# Tuning a nanobody against a Sporolactobacillus DUF2521 protein

A phenylalanine stands out from a helix of the target, a DUF2521 family protein from Sporolactobacillus, with other hydrophobic side chains beside it and acidic ones nearby. A nanobody bound there was changed round by round, each variant being compared with the best design so far, the template. All structures and binding changes here were computed, and none was observed experimentally.

Target sequence, possibly one domain of the protein: MGIVMDFQERQRHKQLDFERRALQDLSFEKIEKAIHRSFDLFIPAIPSGGGIALEMCAEYALEAFLLGSSMSRFGFYGENRETAYERCEASFARLLDDFCDFWQFWMPEDTRLSDLRQSCERYLREWWTDGFETSLKRWKLKLR

Starting nanobody: EVQLVESGGGLVQAGGSLRLSCVASGISLRGGYLAWYRQPPGNERDWVATIGKRRPFYADSVKGRFTVSRDNAKNTLYLQMNSLEPEDTATYYCWDKAAKIWGQGTLVTVSS

The predicted pose of the binder on its target:
Amino acid sequence: MGIVMDFQERQRHKQLDFERRALQDLSFEKIEKAIHRSFDLFIPAIPSGGGIALEMCAEYALEAFLLGSSMSRFGFYGENRETAYERCEASFARLLDDFCDFWQFWMPEDTRLSDLRQSCERYLREWWTDGFETSLKRWKLKLR
Amino acid sequence: EVQLVESGGGLVQAGGSLRLSCVASGISLRGGYLAWYRQPPGNERDWVATIGKRRPFYADSVKGRFTVSRDNAKNTLYLQMNSLEPEDTATYYCWDKAAKIWGQGTLVTVSS
């Protein structure tokens, strides 16, 4: 059955393809390296070893990546990365708060929460930036 | 007054099931990180399961057998325990990290 999709269906298929490409950009090895860069000092507090940390950090990485990707059109139309970031600052702050809450659950009472928050922010911002730049490159290639 | 009250414990045979409840008063359980811990006789408290804003996490020893859930309308945390084993015998506690409070516990005894 060769059903011709309507406009809304075609937009949904474009979004799904975009999301699939984002998942291909996030590899197990890339995520593990990013976890070690930001969370080496905090991982030992999680009792089931690296499995829980890897799974949750991967989920947050994807969300940050997609948030950055969603801002790439503003970069294509001339905004620099910082201006584009400001458009989603509230969404990023909510994601950061949620991610910090995950880590804080496991942390001892004497943990410096500002250090933890800084690590969480660095990790998420790296993925946000990667999503922004990767998607911006795709925008530019599409219009060549 | 802020408190957590566990219930639903009891004596059950191996292979059986129990559902534990933790009712909160004086605080909201909405959106927070909540956990079940258990203390086997003569031992320290062990982590069992955690529920936060995303999917729950489980200790390896209970994964696949236990399910944690939250009912925000009833301000209640649940632990569904299936395929119980004698090693699951413990006093079960709910924990709210943000409020730093424990419940008083409910005893689960699994007979062989």

Numbering runs sequentially along each chain and follows no antibody scheme. In the starting model, the target's Phe105 was met by nanobody residues from all three CDRs, while basic side chains in CDR2 reached toward the target's carboxylates.

## Round 1: Lys100Leu

Lys100, in the nanobody's CDR3, formed a salt bridge with the target's Glu109. Replacing it with leucine was predicted to be neutral, and the template stayed. Leucine only grazed Glu109, and the nanobody's Lys97 lost its hydrogen bond to the backbone of target Gln104. The salt bridge probably contributed little, as is common for ion pairs exposed to water.

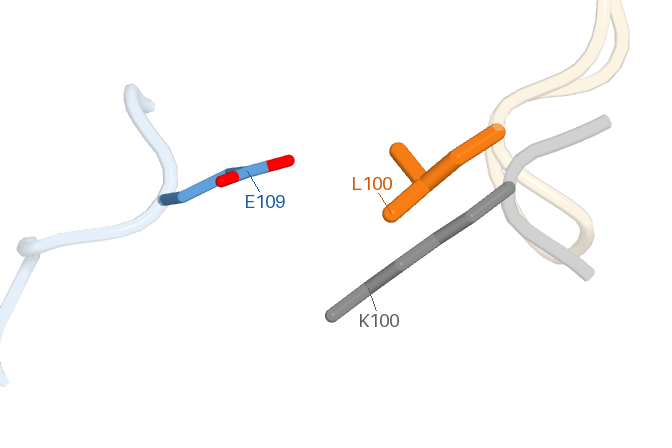
Lys100Leu near Glu109, with the old side chain in gray, the new one in orange and the target in blue. Only one of the repeated predictions is pictured each time, with dashes for its possible hydrogen bonds; the description keeps to bonds found in a majority of the models.

## Round 2: Thr50Asp

Thr50, in CDR2, rested against the target's Phe105. Aspartate here scored far below the template and was discarded. No reliable pose emerged, but a plausible cause is the cost of stripping water from a carboxylate pressed against an aromatic ring.

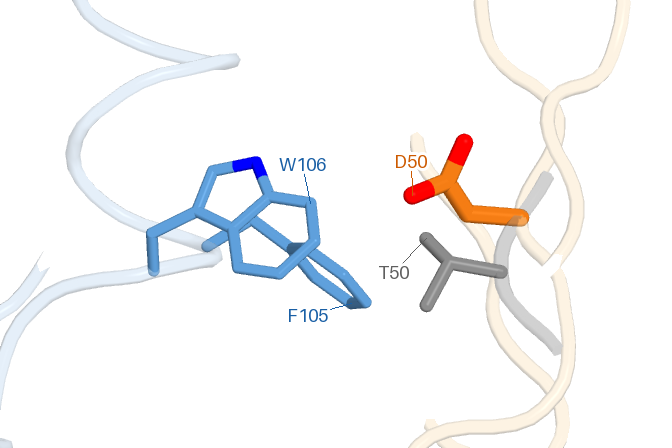
Thr50Asp beside target Phe105 and Trp106.

## Round 3: Thr50Ala and Phe57Tyr

This round shortened Thr50, the neighbor of target Phe105, and added a hydroxyl to CDR2's Phe57, which touched target Ile52, Met56 and Phe102. The pair was predicted to weaken binding and was not kept.

Ala50 still met Phe105. Tyr57 lost Ile52 but hydrogen-bonded to the backbone of Phe102. The pose shifted, and the nanobody's Lys53 lost its salt bridge to target Asp98. The new hydrogen bond apparently did not offset the losses, though neither change can be blamed alone.

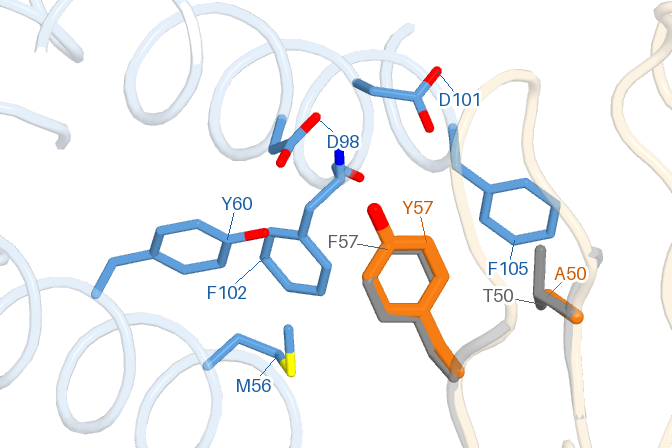
Thr50Ala and Phe57Tyr near target Met56, Phe102 and Phe105, with the old binder overlaid on the new pose.

## Round 4: Lys97Leu

Lys97, in CDR3, lay against target Phe105 and hydrogen-bonded to the backbone of Gln104, Phe105 and Met107. The predicted effect of leucine was strongly negative, so lysine remained. The variant could not be placed with confidence. Backbone carbonyls at the end of a helix welcome a positive hydrogen-bond donor, and leucine presumably failed because it offers only hydrocarbon.

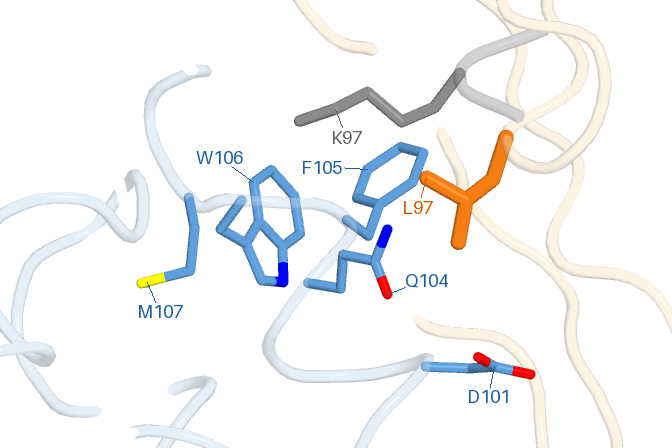
Lys97Leu near target Gln104, Phe105 and Met107.

## Round 5: Phe57Met

The nanobody's Phe57 sat against target Ile52, Met56 and Phe102. Methionine in its place was predicted to be beneficial, and this variant became the template.

Met57 kept Ile52 and Phe102 and traded Met56 for Trp106. The framework's Asp60 also gained contact with target Gly49 and a hydrogen bond to the backbone of Gly50. In this pose, a flexible side chain may have fitted the hydrophobic patch more easily than a rigid ring.

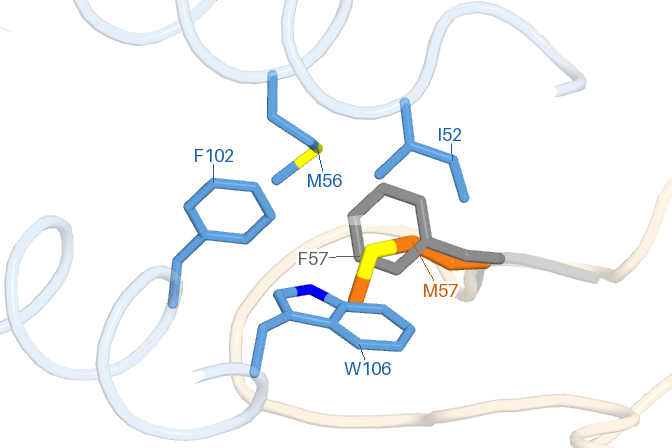
Phe57Met among target Ile52, Met56, Phe102 and Trp106.

## Round 6: Ala35Lys

Ala35, in CDR1, touched the target's Phe105 with its methyl group. The lysine variant was far inferior by the score and was dropped. Its placement was uncertain, but a long, charged side chain probably crowded the space that the ring occupied.

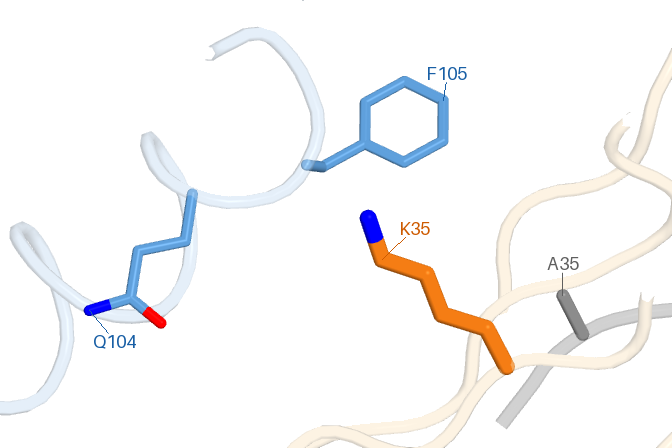
Ala35Lys beside target Gln104 and Phe105.

## Round 7: Tyr33Val

CDR1's Tyr33 spanned target Asp101, Phe102 and Phe105. Valine was predicted to be strongly deleterious, leaving the template unchanged.

Val33 reached only Phe105. The pose moved, bringing the framework's Tyr37 and Trp47 onto that ring but breaking the salt bridge between nanobody Lys53 and target Asp101. A short side chain branched at its beta carbon may have been unable to cover this stretch of helix.

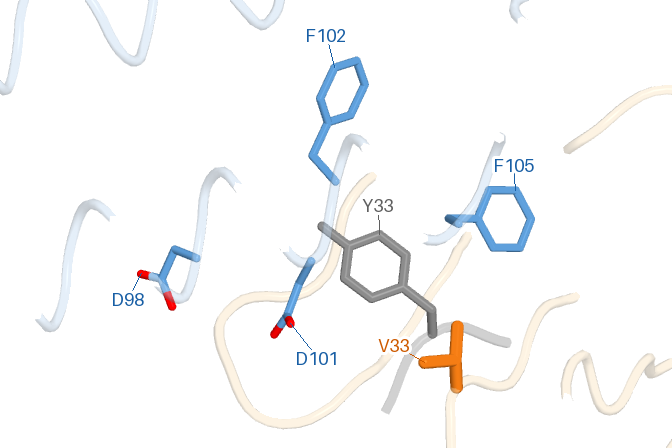
Tyr33Val near target Asp101, Phe102 and Phe105.

## Round 8: Met57Ile

The template's Met57 contacted target Ile52, Phe102 and Trp106. Isoleucine scored below it and was set aside. Ile57 touched only target Met56, although the nanobody's Trp95 gained contact with Phe105. Hydrophobicity alone seemed insufficient, and the shorter, branched chain probably lacked the reach.

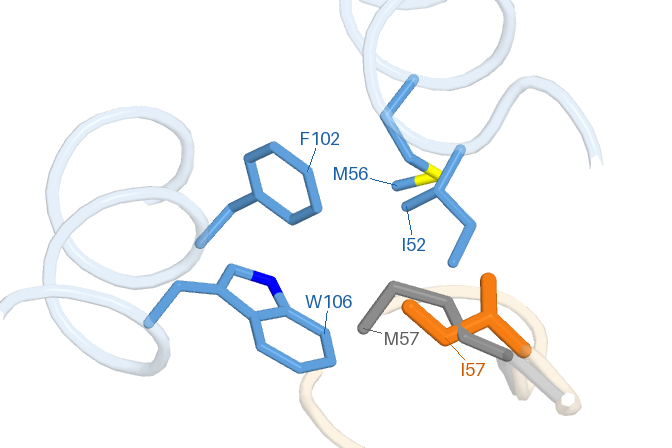
Met57Ile among target Ile52, Met56, Phe102 and Trp106.

## Round 9: Arg54Ala

Arg54, in CDR2, lay along target Met56 and Tyr60, hydrogen-bonding to the tyrosine and forming a salt bridge with Glu63. Cutting it back to alanine was predicted to weaken binding, so arginine stayed.

In a shifted pose, Ala54 touched target Asp98 and Asp101, bonding to the latter through its backbone, while the neighboring Lys53 lost its salt bridge to Asp101. Removing a positive charge from this acidic surface was the likely cost.

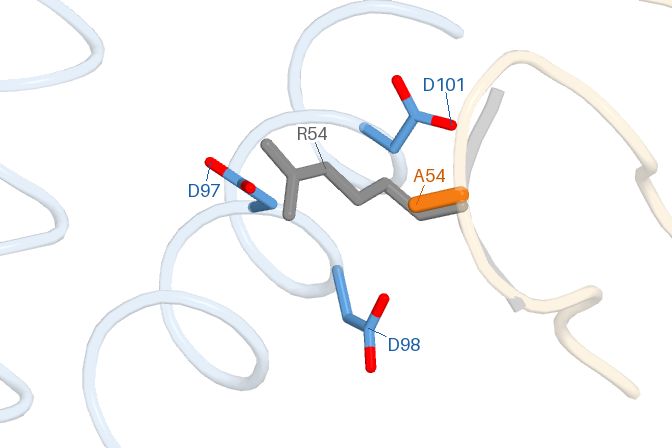
Arg54Ala near target Asp97, Asp98 and Asp101, with the old binder overlaid on the new pose.

## Round 10: Tyr33Leu and Lys100Asn

Two nanobody residues changed together: Tyr33, which covered target Asp101, Phe102 and Phe105, and Lys100, which paired with Glu109. The double variant was superior by the score and became the template.

Leu33 touched Asp101 and Gln104, while Asn100 had no lasting contact. The nanobody shifted, so that its Tyr37 and Trp47 met Phe105 and its Lys53 touched target Asp97. Its Arg54 left Met56 and Tyr60 for the target's Arg94 and Asp98.

Closer enclosure of Phe105 may have helped, but Tyr33Val had gained the same framework contacts and fared badly, so they cannot be the whole explanation. Neither change was tested alone, and the credit belongs to the pair.

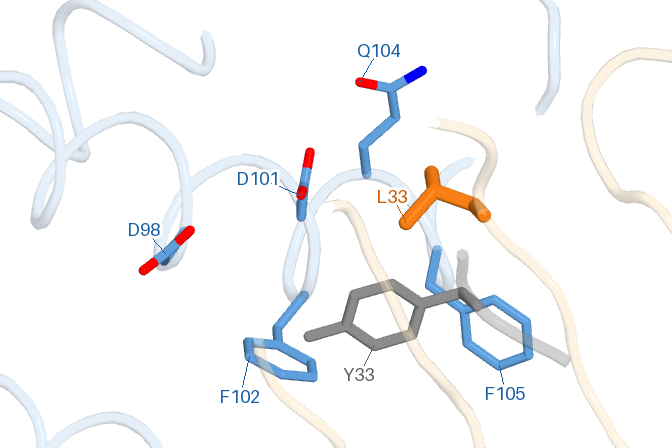
Tyr33Leu near target Asp101, Phe102, Gln104 and Phe105.

## Round 11: Arg54Gly

The nanobody's Arg54 now formed a salt bridge with target Asp98 and hydrogen-bonded to the backbone of Arg94, despite the nearby like charge. The predicted effect of glycine was negative, and it was not adopted.

Gly54 made only a backbone hydrogen bond to Asp101. Some contacts appeared elsewhere, but the nanobody's Ala35 and Tyr37 parted from Phe105. Losing the charge and loosening the loop may both have contributed.

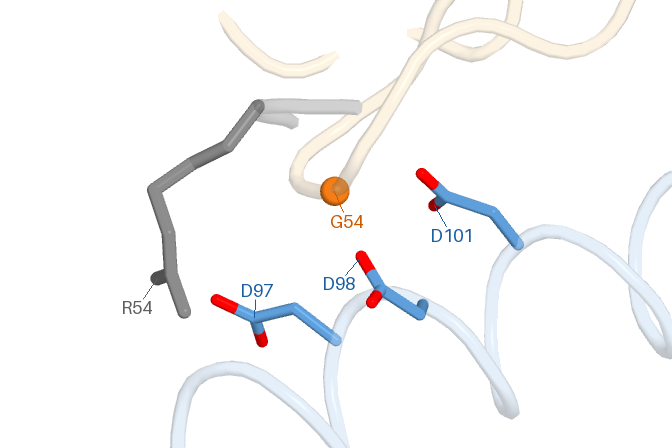
Arg54Gly near target Asp97, Asp98 and Asp101, with the old binder overlaid on the new pose.

## Round 12: Arg55Ser and Pro56Thr

In CDR2, Arg55 leaned on target Tyr60 and formed salt bridges with Glu63 and Asp98, whereas Pro56 had no consistent contact. Changing both gave a variant that scored far below the template and was rejected.

Ser55 merely touched Asp98, Thr56 stayed clear of the target, and the nanobody's Lys53 lost its salt bridge to Asp101. The missing ion pairs are a likely cause, but proline may also have held the loop in shape, and this round could not separate the two.

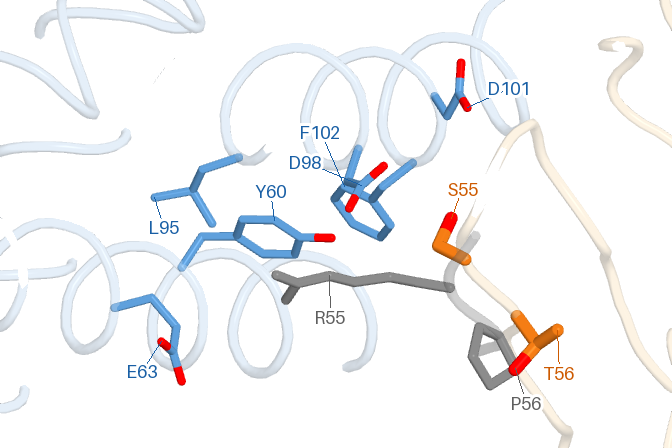
Arg55Ser and Pro56Thr near target Tyr60, Glu63 and Asp98.

## Round 13: Leu33Ile

The template's Leu33 rested on target Asp101 and Gln104. Its isomer, isoleucine, was predicted to be highly deleterious, so leucine was retained. No trustworthy pose was found. Since valine had also done badly here, branching next to the backbone may suit this position poorly.

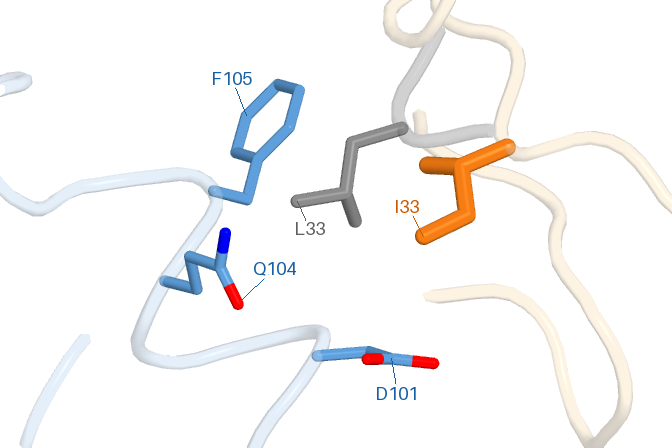
Leu33Ile near target Asp101, Gln104 and Phe105.

## Round 14: Arg54Leu

Leucine next replaced the nanobody's Arg54, which bonded to target Asp98 and the backbone of Arg94. This change was predicted to weaken binding greatly and was not carried forward.

Leu54 still touched both residues but made neither the salt bridge nor the hydrogen bond. Together with the alanine and glycine results, this suggested that the position needed arginine's charged, hydrogen-bonding tip, for which bulk was no substitute.

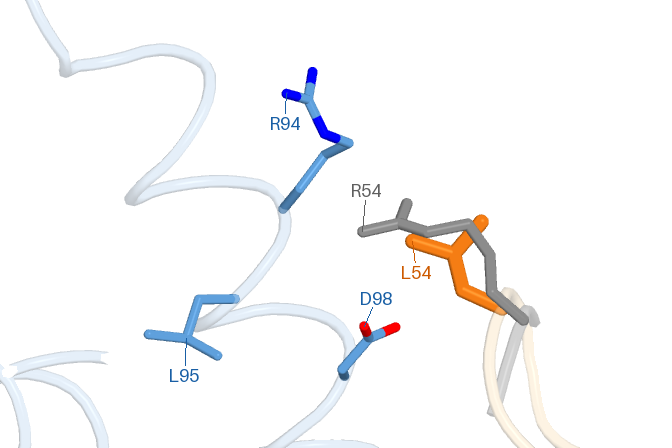
Arg54Leu near target Arg94, Leu95 and Asp98.

## Round 15: Met57Phe

By this point, the nanobody's Met57 touched only target Phe102. Restoring phenylalanine scored above the template, and the change was kept.

The ring contacted target Met56, Phe102 and Phe105. This reversed the preference of round 5, probably because the shift in round 10 had left a space that a ring filled better. A substitution can be worth revisiting once the pose has moved.

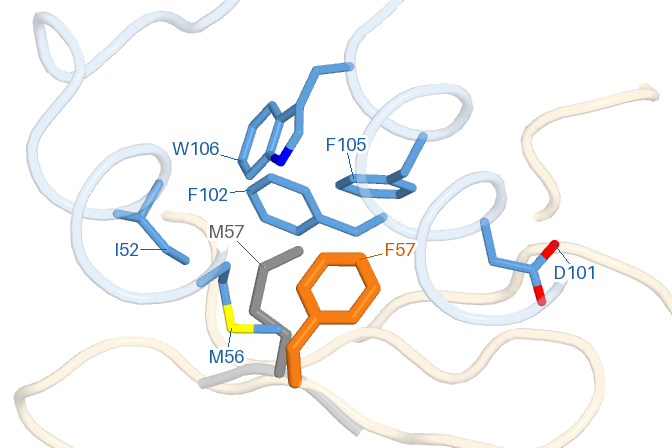
Met57Phe among target Met56, Phe102 and Phe105.

## The resulting design

The best design came from round 15: EVQLVESGGGLVQAGGSLRLSCVASGISLRGGLLAWYRQPPGNERDWVATIGKRRPFYADSVKGRFTVSRDNAKNTLYLQMNSLEPEDTATYYCWDKAANIWGQGTLVTVSS

It differed from the start only by Tyr33Leu and Lys100Asn, yet it scored far above it, and its interface was modelled with confidence.

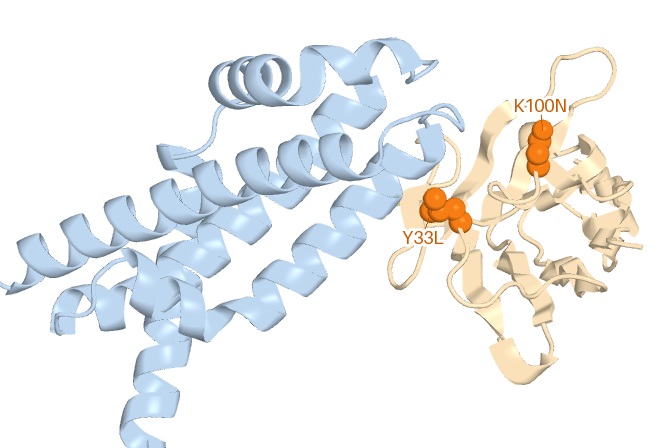
The whole final complex, with the target in pale blue, the nanobody in pale orange and the side chains that differ from the start as orange spheres.

## What this target wants from a binder

The predictions favored a snug enclosure for the target's Phe105, built from nanobody Leu33, Ala35, Tyr37, Trp47, Thr50, Phe57, Trp95 and the stem of Lys97. Positions 35 and 50 were best left small and uncharged. Position 33 accepted tyrosine or leucine, with leucine preferred in combination with Asn100. Position 57 called for a large hydrophobic side chain, methionine or phenylalanine according to the pose.

Around that core, the models favored positive charge. Nanobody Lys53, Arg54 and Arg55 together engaged target Glu63, Asp97, Asp98 and Asp101, although Lys53 was never varied and Arg55 was changed only alongside Pro56. Nanobody Lys97 supplied hydrogen bonds to the backbone at the helix end, while the salt bridge from position 100 appeared dispensable.

The predictions argued against charged side chains at 35 or 50, beta-branched ones at 33 or 57, and trading Arg54 or Lys97 for a nonpolar residue.